# Nanobody changes against a Halomonadaceae PilZ domain-containing protein

Target, a PilZ domain-containing protein: MTGTWKPEDGEQRDEYRIAGRIVADLQVADGVGDEPPRWLRCRTRDISASGLSVTADEPVVEGALLNLKVTVDDSAVHSLLTEVRSCREWADGFWRVGLAVLDTGDDSLPAWKETVAILLEA

Starting nanobody, numbered sequentially rather than by an antibody scheme: QVQLVESGGGLVQPGGSLRLSCAASGFTLSDYDNYWVRQAPGKGPEWLSHMSDDGSSIKYTDSVKGRFTISRDNAKNTLYLQMNSLKPDDTAVYYCVADGYGVRAPEYWGQGTQVTVSS

Structure prediction before any mutation:
Amino acid sequence: MTGTWKPEDGEQRDEYRIAGRIVADLQVADGVGDEPPRWLRCRTRDISASGLSVTADEPVVEGALLNLKVTVDDSAVHSLLTEVRSCREWADGFWRVGLAVLDTGDDSLPAWKETVAILLEA
Amino acid sequence: QVQLVESGGGLVQPGGSLRLSCAASGFTLSDYDNYWVRQAPGKGPEWLSHMSDDGSSIKYTDSVKGRFTISRDNAKNTLYLQMNSLKPDDTAVYYCVADGYGVRAPEYWGQGTQVTVSS
Repeated sequence: MTGTWKPEDGEQRDEYRIAGRIVADLQVADGVGDEPPRWLRCRTRDISASGLSVTADEPVVEGALLNLKVTVDDSAVHSLLTEVRSCREWADGFWRVGLAVLDTGDDSLPAWKETVAILLEA
Repeated sequence: QVQLVESGGGLVQPGGSLRLSCAASGFTLSDYDNYWVRQAPGKGPEWLSHMSDDGSSIKYTDSVKGRFTISRDNAKNTLYLQMNSLKPDDTAVYYCVADGYGVRAPEYWGQGTQVTVSS
């Protein structure tokens, strides 16, 4: 998936279509004073319990710790802390961003793991 | 089985026109973001044009703006690139790409079609 501009022929990925609506928003600027935080709408490409790959229309800084909000089926909302592990230009004006989901010691990660298990079983 | 098949490439004189087609099977193009990409000899890939899944957003790289037009016929499940005012620098292999999103989004590429622009 990474490392070349064109993926290998015959890359085996499940024929997994979007079974429900998945919306991902990445917080790319904190709110300051009266200014609200800025959220970047991303398209998810690969979702796992430990990380996500997303497509964004602006770059983000590798190593940054960013809040991620994932909404599944308009009802399940997950607020996750992520680290940007990679950010590469995929196409003109589009970036592929690799995010690692961090364990913050609360219920957010276990809840996320359960949702991911359901999505991958569907 | 999933497949993207480009056609319409060939040899053309400078100033000429070609229309590339990319027929998709096994999936619906309008569920995906669609792209045209070319690679000239000894160069890296150049992303030429993008059409969003619902067709509401179309973008071109500067080198082809005004000369190339991306379009899609959803009933035929086919993406097109109309190329006008062709230049020798447009010589390349041209690929169509369908880029998905979701839990495990697929990324599909055609085999490519050669376009050669020379006198």

All structures and binding effects here are computed predictions, with no experimental measurements behind them.

## G102N and A105T

This CDR3 pair is predicted to impair binding severely. In the reference (the best design so far, initially the starting nanobody), Gly102 and Ala105 pair backbone to backbone with target strand residues Thr44 and Arg45. The candidate has no reliable pose, perhaps because larger side chains crowd that pairing.

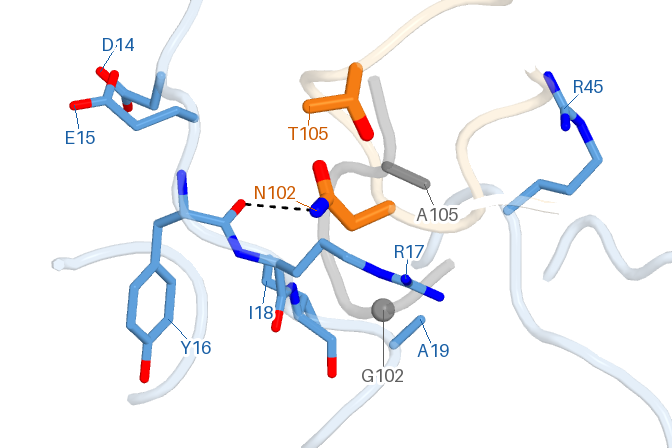
G102N and A105T near target Tyr16 and Arg45, with old side chains gray, new ones orange and target residues blue. The close-ups each come from a single predicted structure, whose polar contacts are dashed; a bond that most other predictions lack is treated as absent in the text.

## H50R and E107L

Changing CDR2 His50 to arginine and CDR3 Glu107 to leucine is expected to hurt greatly. His50 rests against target Phe94, while Glu107 forms salt bridges with target Arg45 and Arg96. No dependable pose emerges; trading negative charge for positive probably suits this arginine-rich surface poorly.

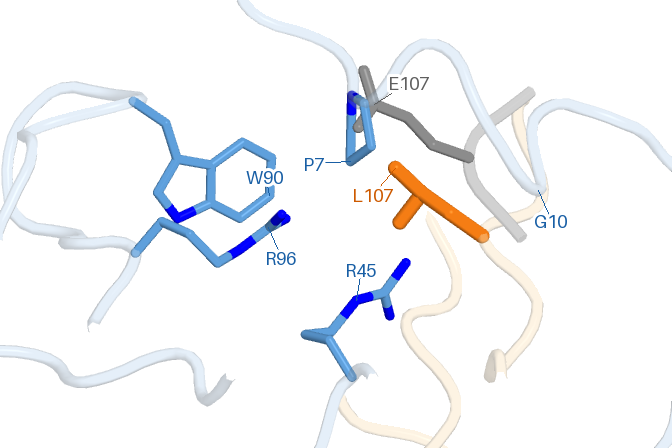
E107L with target Arg45, Trp90 and Arg96.

## D99W and Y101D

These CDR3 changes give a far poorer predicted binder. Reference Asp99 also pairs with target Arg45 and Arg96, and Tyr101 packs against and hydrogen-bonds to target Arg43. The candidate's placement is uncertain, and either the lost charge at 99 or the lost ring at 101 could be responsible.

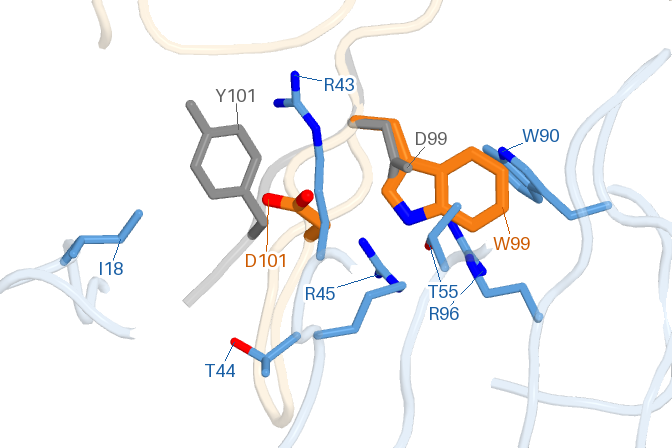
D99W and Y101D overlaid on the reference pose, near target Arg43, Arg45 and Arg96.

## Y35I and E107I

Two isoleucines, in CDR1 and CDR3, are predicted to impair binding sharply. Reference Tyr35 lies against target Ala91 and Phe94. Isoleucine has less reach than that ring and cannot reproduce the binder's Glu107 salt bridges, which may explain why no convincing pose remains.

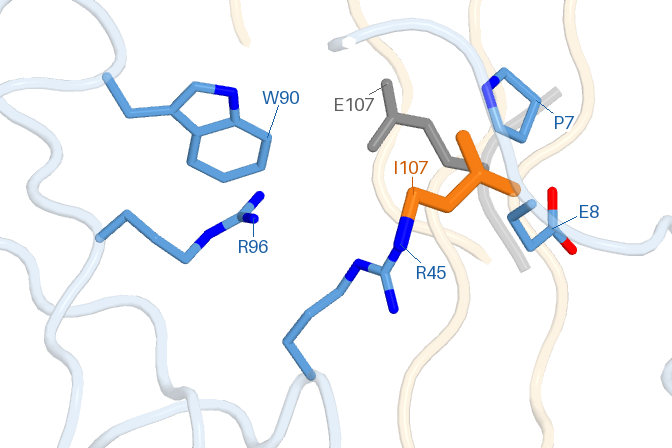
E107I with target Arg45, Trp90 and Arg96.

## G26N and G102P

This candidate is expected to hurt binding badly. CDR1 Gly26 has no consistent target contact, whereas binder Gly102 hydrogen-bonds through its backbone to target Thr44. Proline restricts the backbone and lacks an amide hydrogen, making it the likelier, though unisolated, cause of the unresolved pose.

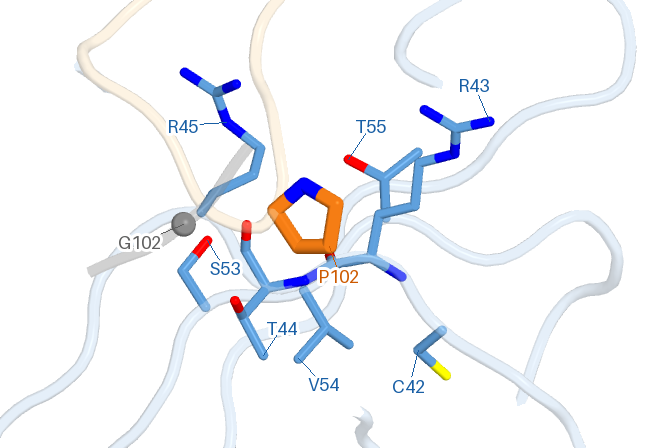
G102P overlaid on the reference pose, near target Arg43, Thr44 and Arg45.

## H50F and Y101D

The result is a much poorer predicted binder, without a trustworthy pose. Phenylalanine keeps a ring at binder position 50, which faces target Phe94. Aspartate at 101 complements target Arg43 in charge, but may be too short to replace the tyrosine's packing.

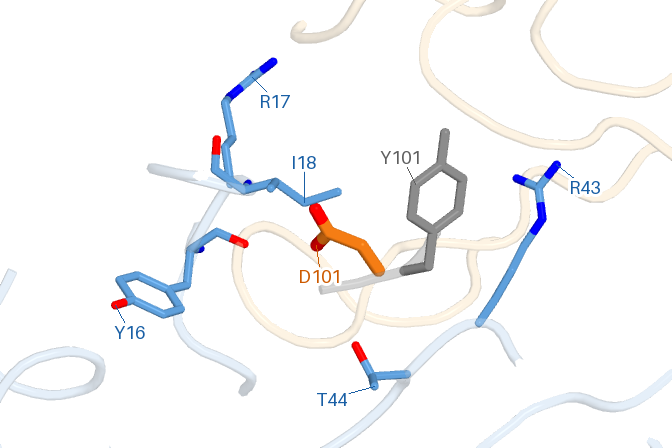
Y101D overlaid on the reference pose, near target Arg43 and Thr44.

## D31L and D53N

Predicted binding is essentially unchanged, and the reference stays. CDR1 position 31 goes from grazing target Arg17 to grazing Ile18. At CDR2 position 53, the salt bridge to target Arg43 becomes a hydrogen bond, while binder Tyr101 loses its own bond to that arginine. Both lost interactions appear dispensable here.

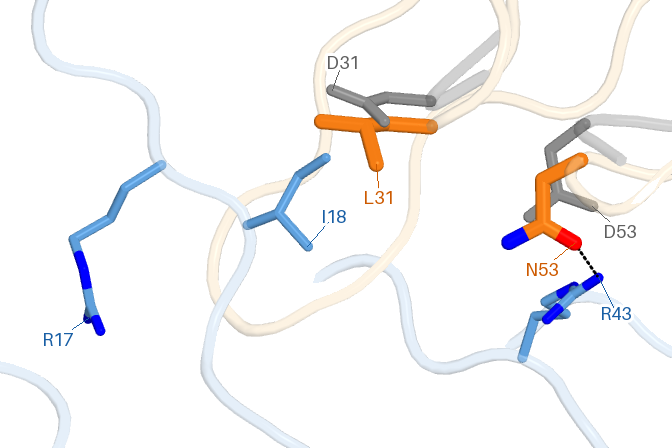
D31L and D53N with target Arg17, Ile18 and Arg43.

## Y101F and P106K

This CDR3 pair is predicted to improve binding and becomes the reference. Binder Phe101 still packs against target Arg43 without the hydroxyl's hydrogen bond, suggesting that the ring is what matters. Lys106, like the proline, only brushes target Arg45, and binder Val103 loses its packing with target Leu120. The contacts do not explain the gain.

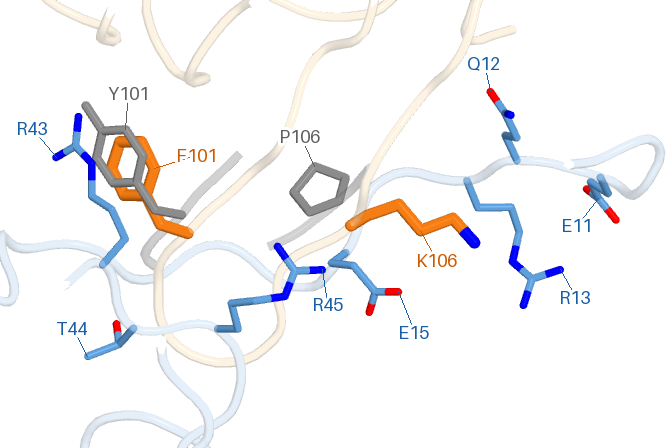
Y101F and P106K with target Glu15, Arg43 and Arg45.

## Y35M and Y108K

Together these are expected to hurt considerably. Reference Tyr35 now contacts target Trp90 and Phe94; methionine keeps only Trp90. CDR3 position 108 swaps packing on target Gln12 for a salt bridge with Glu15. Binder Asp99 and Arg104 gain contacts, but Val103 loses target Leu119. The new interactions apparently cannot offset the lost packing.

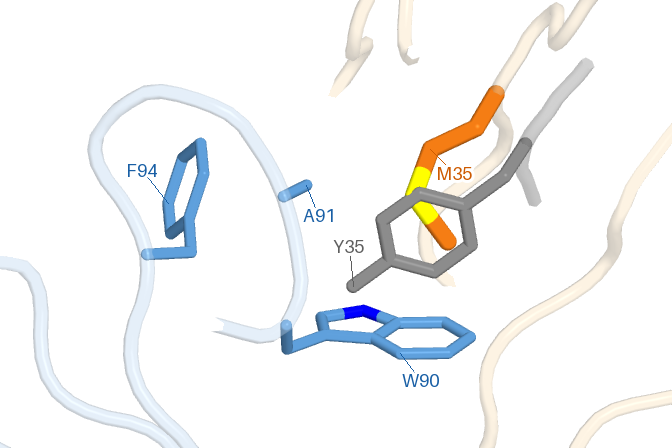
Y35M with target Trp90, Ala91 and Phe94.

## G102S and R104N

With these CDR3 changes, predicted binding is heavily impaired and the pose is indeterminate. Reference Arg104 only skims target Arg45, Asp46 and Leu120. Suspicion falls more on binder Ser102, since pairing with target Thr44 may need a backbone shape that glycine adopts most easily.

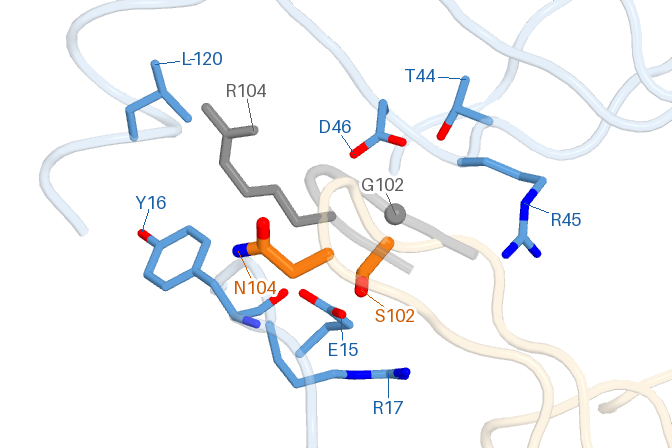
G102S and R104N overlaid on the reference pose, near target Thr44, Arg45 and Asp46.

## F101Y and A105D

The candidate is a far poorer predicted binder, with no settled pose. Tyrosine at 101 already packed against target Arg43 in the starting design, which points toward binder Asp105. Where alanine fits against target Arg45, a carboxylate may disturb backbone pairing despite its complementary charge.

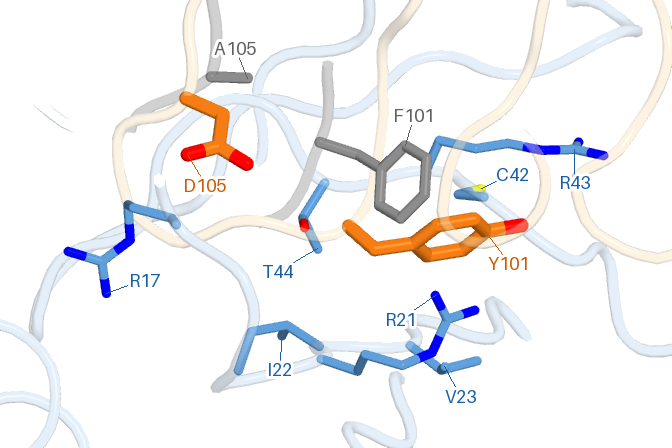
F101Y and A105D near target Cys42, Arg43 and Thr44.

## K106N and E107V

These neighbouring CDR3 changes are expected to hurt severely. Reference Lys106 is marginal to the interface, but Glu107 pairs with target Arg96 and both packs against and hydrogen-bonds to Trp90. Valine cannot make those polar interactions, a plausible reason the candidate cannot be placed reliably.

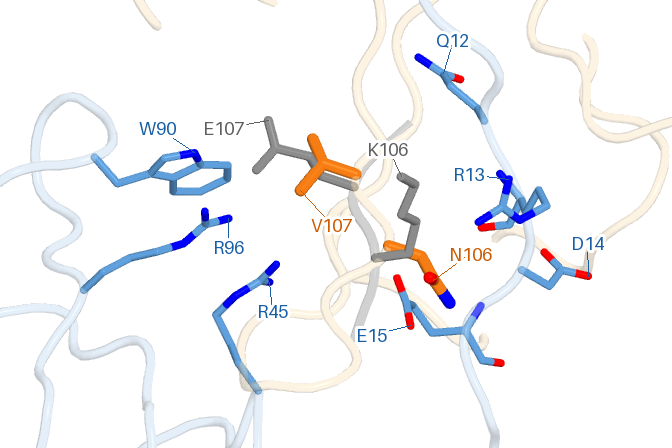
K106N and E107V overlaid on the reference pose, near target Arg45, Trp90 and Arg96.

## Y35I and R104V

This pair is predicted to impair binding. Binder Ile35 keeps target Trp90 but loses Phe94, as methionine did. Val104 remains as peripheral as the arginine, and framework Trp109 gains contact with target Lys6. The missing ring is a plausible cost. A pose survives with Ile35 here, suggesting that E107I was the more disruptive partner earlier.

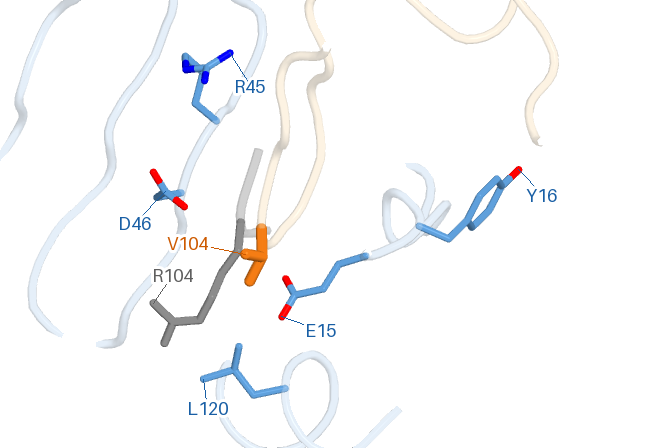
R104V with target Arg45, Asp46 and Leu120.

## S52K and D99K

Two added lysines make a much poorer predicted binder. CDR2 Ser52 sits at the edge of target Arg43, and binder Asp99 pairs with target Arg45 and Arg96. Both changes bring positive charge toward arginines, so repulsion could explain the absence of a credible pose.

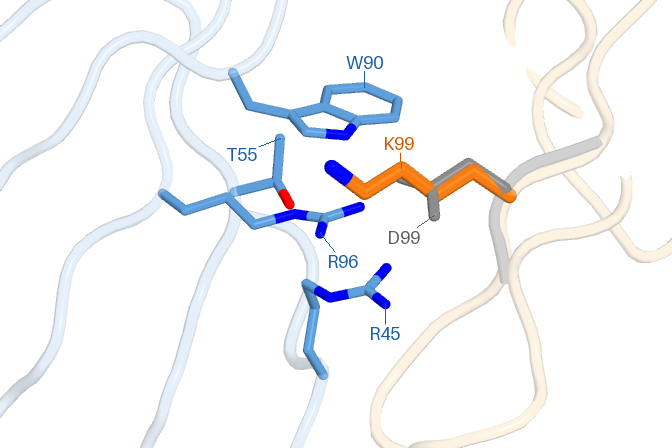
D99K overlaid on the reference pose, with target Arg45, Trp90 and Arg96.

## D31N and D99E

These changes are predicted to improve binding greatly, and the candidate becomes the reference. Binder Glu99 keeps the salt bridges to target Arg45 and Arg96 and adds hydrogen bonds to Thr55 and Trp90, plausibly through its longer reach. Binder position 31 trades a backbone hydrogen bond with target Arg17 for packing on Tyr16.

The pose also shifts. Binder Tyr35 gains a hydrogen bond to target Trp90, Phe101 reaches target Arg45, and Val103 makes a backbone hydrogen bond to target Glu15. Binder Asp33 loses its salt bridge to target Arg43. Neither change can be credited alone.

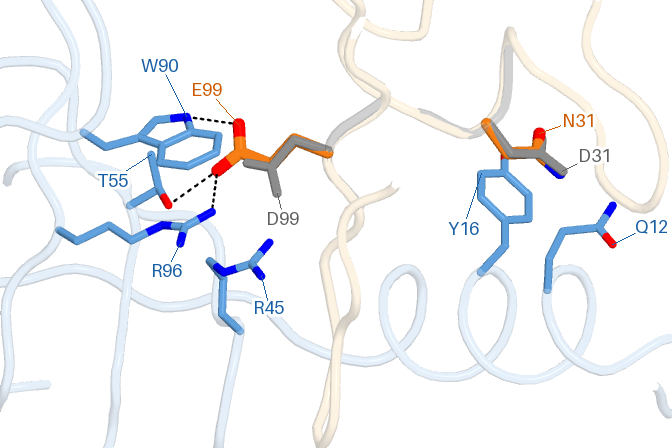
D31N and D99E, with the old binder overlaid on the new pose, near target Tyr16, Arg45, Thr55, Trp90 and Arg96.

## N31L and Y32M

This CDR1 pair is expected to hurt substantially. Binder Leu31 still packs against target Tyr16, and position 32 has no persistent contact before or after. The Asp33 salt bridge returns, but binder Tyr35, Phe101 and Val103 lose contacts with target Ala91, Arg45 and Glu15, respectively. CDR1 may therefore influence how the whole nanobody sits.

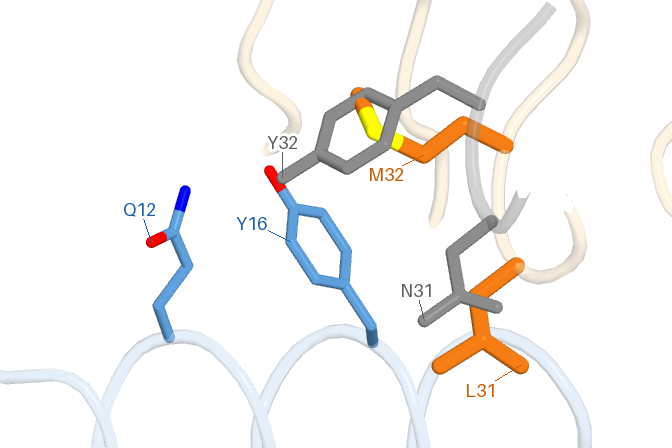
N31L and Y32M with target Gln12 and Tyr16.

## F101D and A105G

Predicted binding is strongly impaired, with no well-defined pose. Reference Phe101 packs against target Arg43 and Arg45, and Ala105 against Arg45. Removing both the ring and the methyl group probably strips away packing, and glycine may also loosen the paired backbone.

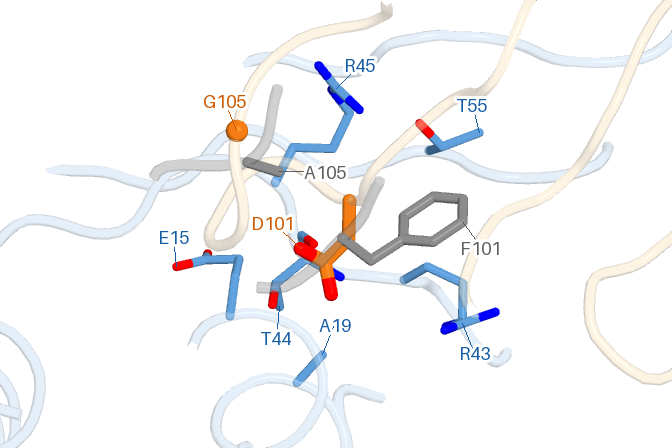
F101D and A105G overlaid on the reference pose, near target Arg43, Thr44 and Arg45.

## V103Y and E107Q

These CDR3 changes yield a far poorer predicted binder, whose position is uncertain. Reference Val103 nestles among target Ile18, Ile47, Leu119 and Leu120, where tyrosine may be too bulky. Glutamine at binder position 107 keeps glutamate's shape but lacks the charge for salt bridges with target Arg45 and Arg96.

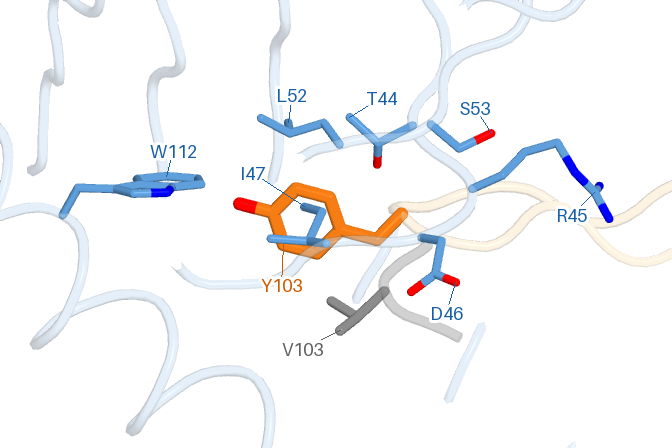
V103Y overlaid on the reference pose, near target Asp46, Ile47 and Trp112.

## The final design and what the target wants

The best design carries D31N, D99E, Y101F and P106K: QVQLVESGGGLVQPGGSLRLSCAASGFTLSNYDNYWVRQAPGKGPEWLSHMSDDGSSIKYTDSVKGRFTISRDNAKNTLYLQMNSLKPDDTAVYYCVAEGFGVRAKEYWGQGTQVTVSS

It is a far better predicted binder than the start, with a confidently modelled interface.

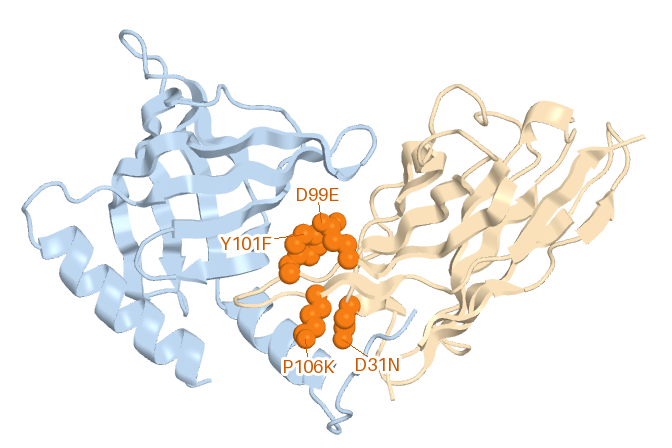
The final complex, with the target pale blue, the binder pale orange and side chains that differ from the start as orange spheres.

Because changes came in pairs, preferences at single positions are inferences. The predictions favor a CDR3 that pairs its backbone with the target strand from Thr44 to Ile47, with glycine at 102, alanine at 105 and a compact hydrophobic Val103. They favor glutamates at binder positions 99 and 107, facing target Arg45, Arg96 and Trp90, and an aromatic ring at 101 against target Arg43 and Arg45.

Binder Tyr35, Trp47 and His50 cover the target patch of Trp90, Ala91 and Phe94, where position 35 appears to need its ring. Asn31 and Tyr32 are best kept together, while the charge at 53 seems less important.

The predictions disfavor removing or reversing the charge at binder positions 99 and 107, replacing Gly102 or Ala105, adding bulk at 103, and giving up the ring at 101 for an aspartate, even beside an arginine.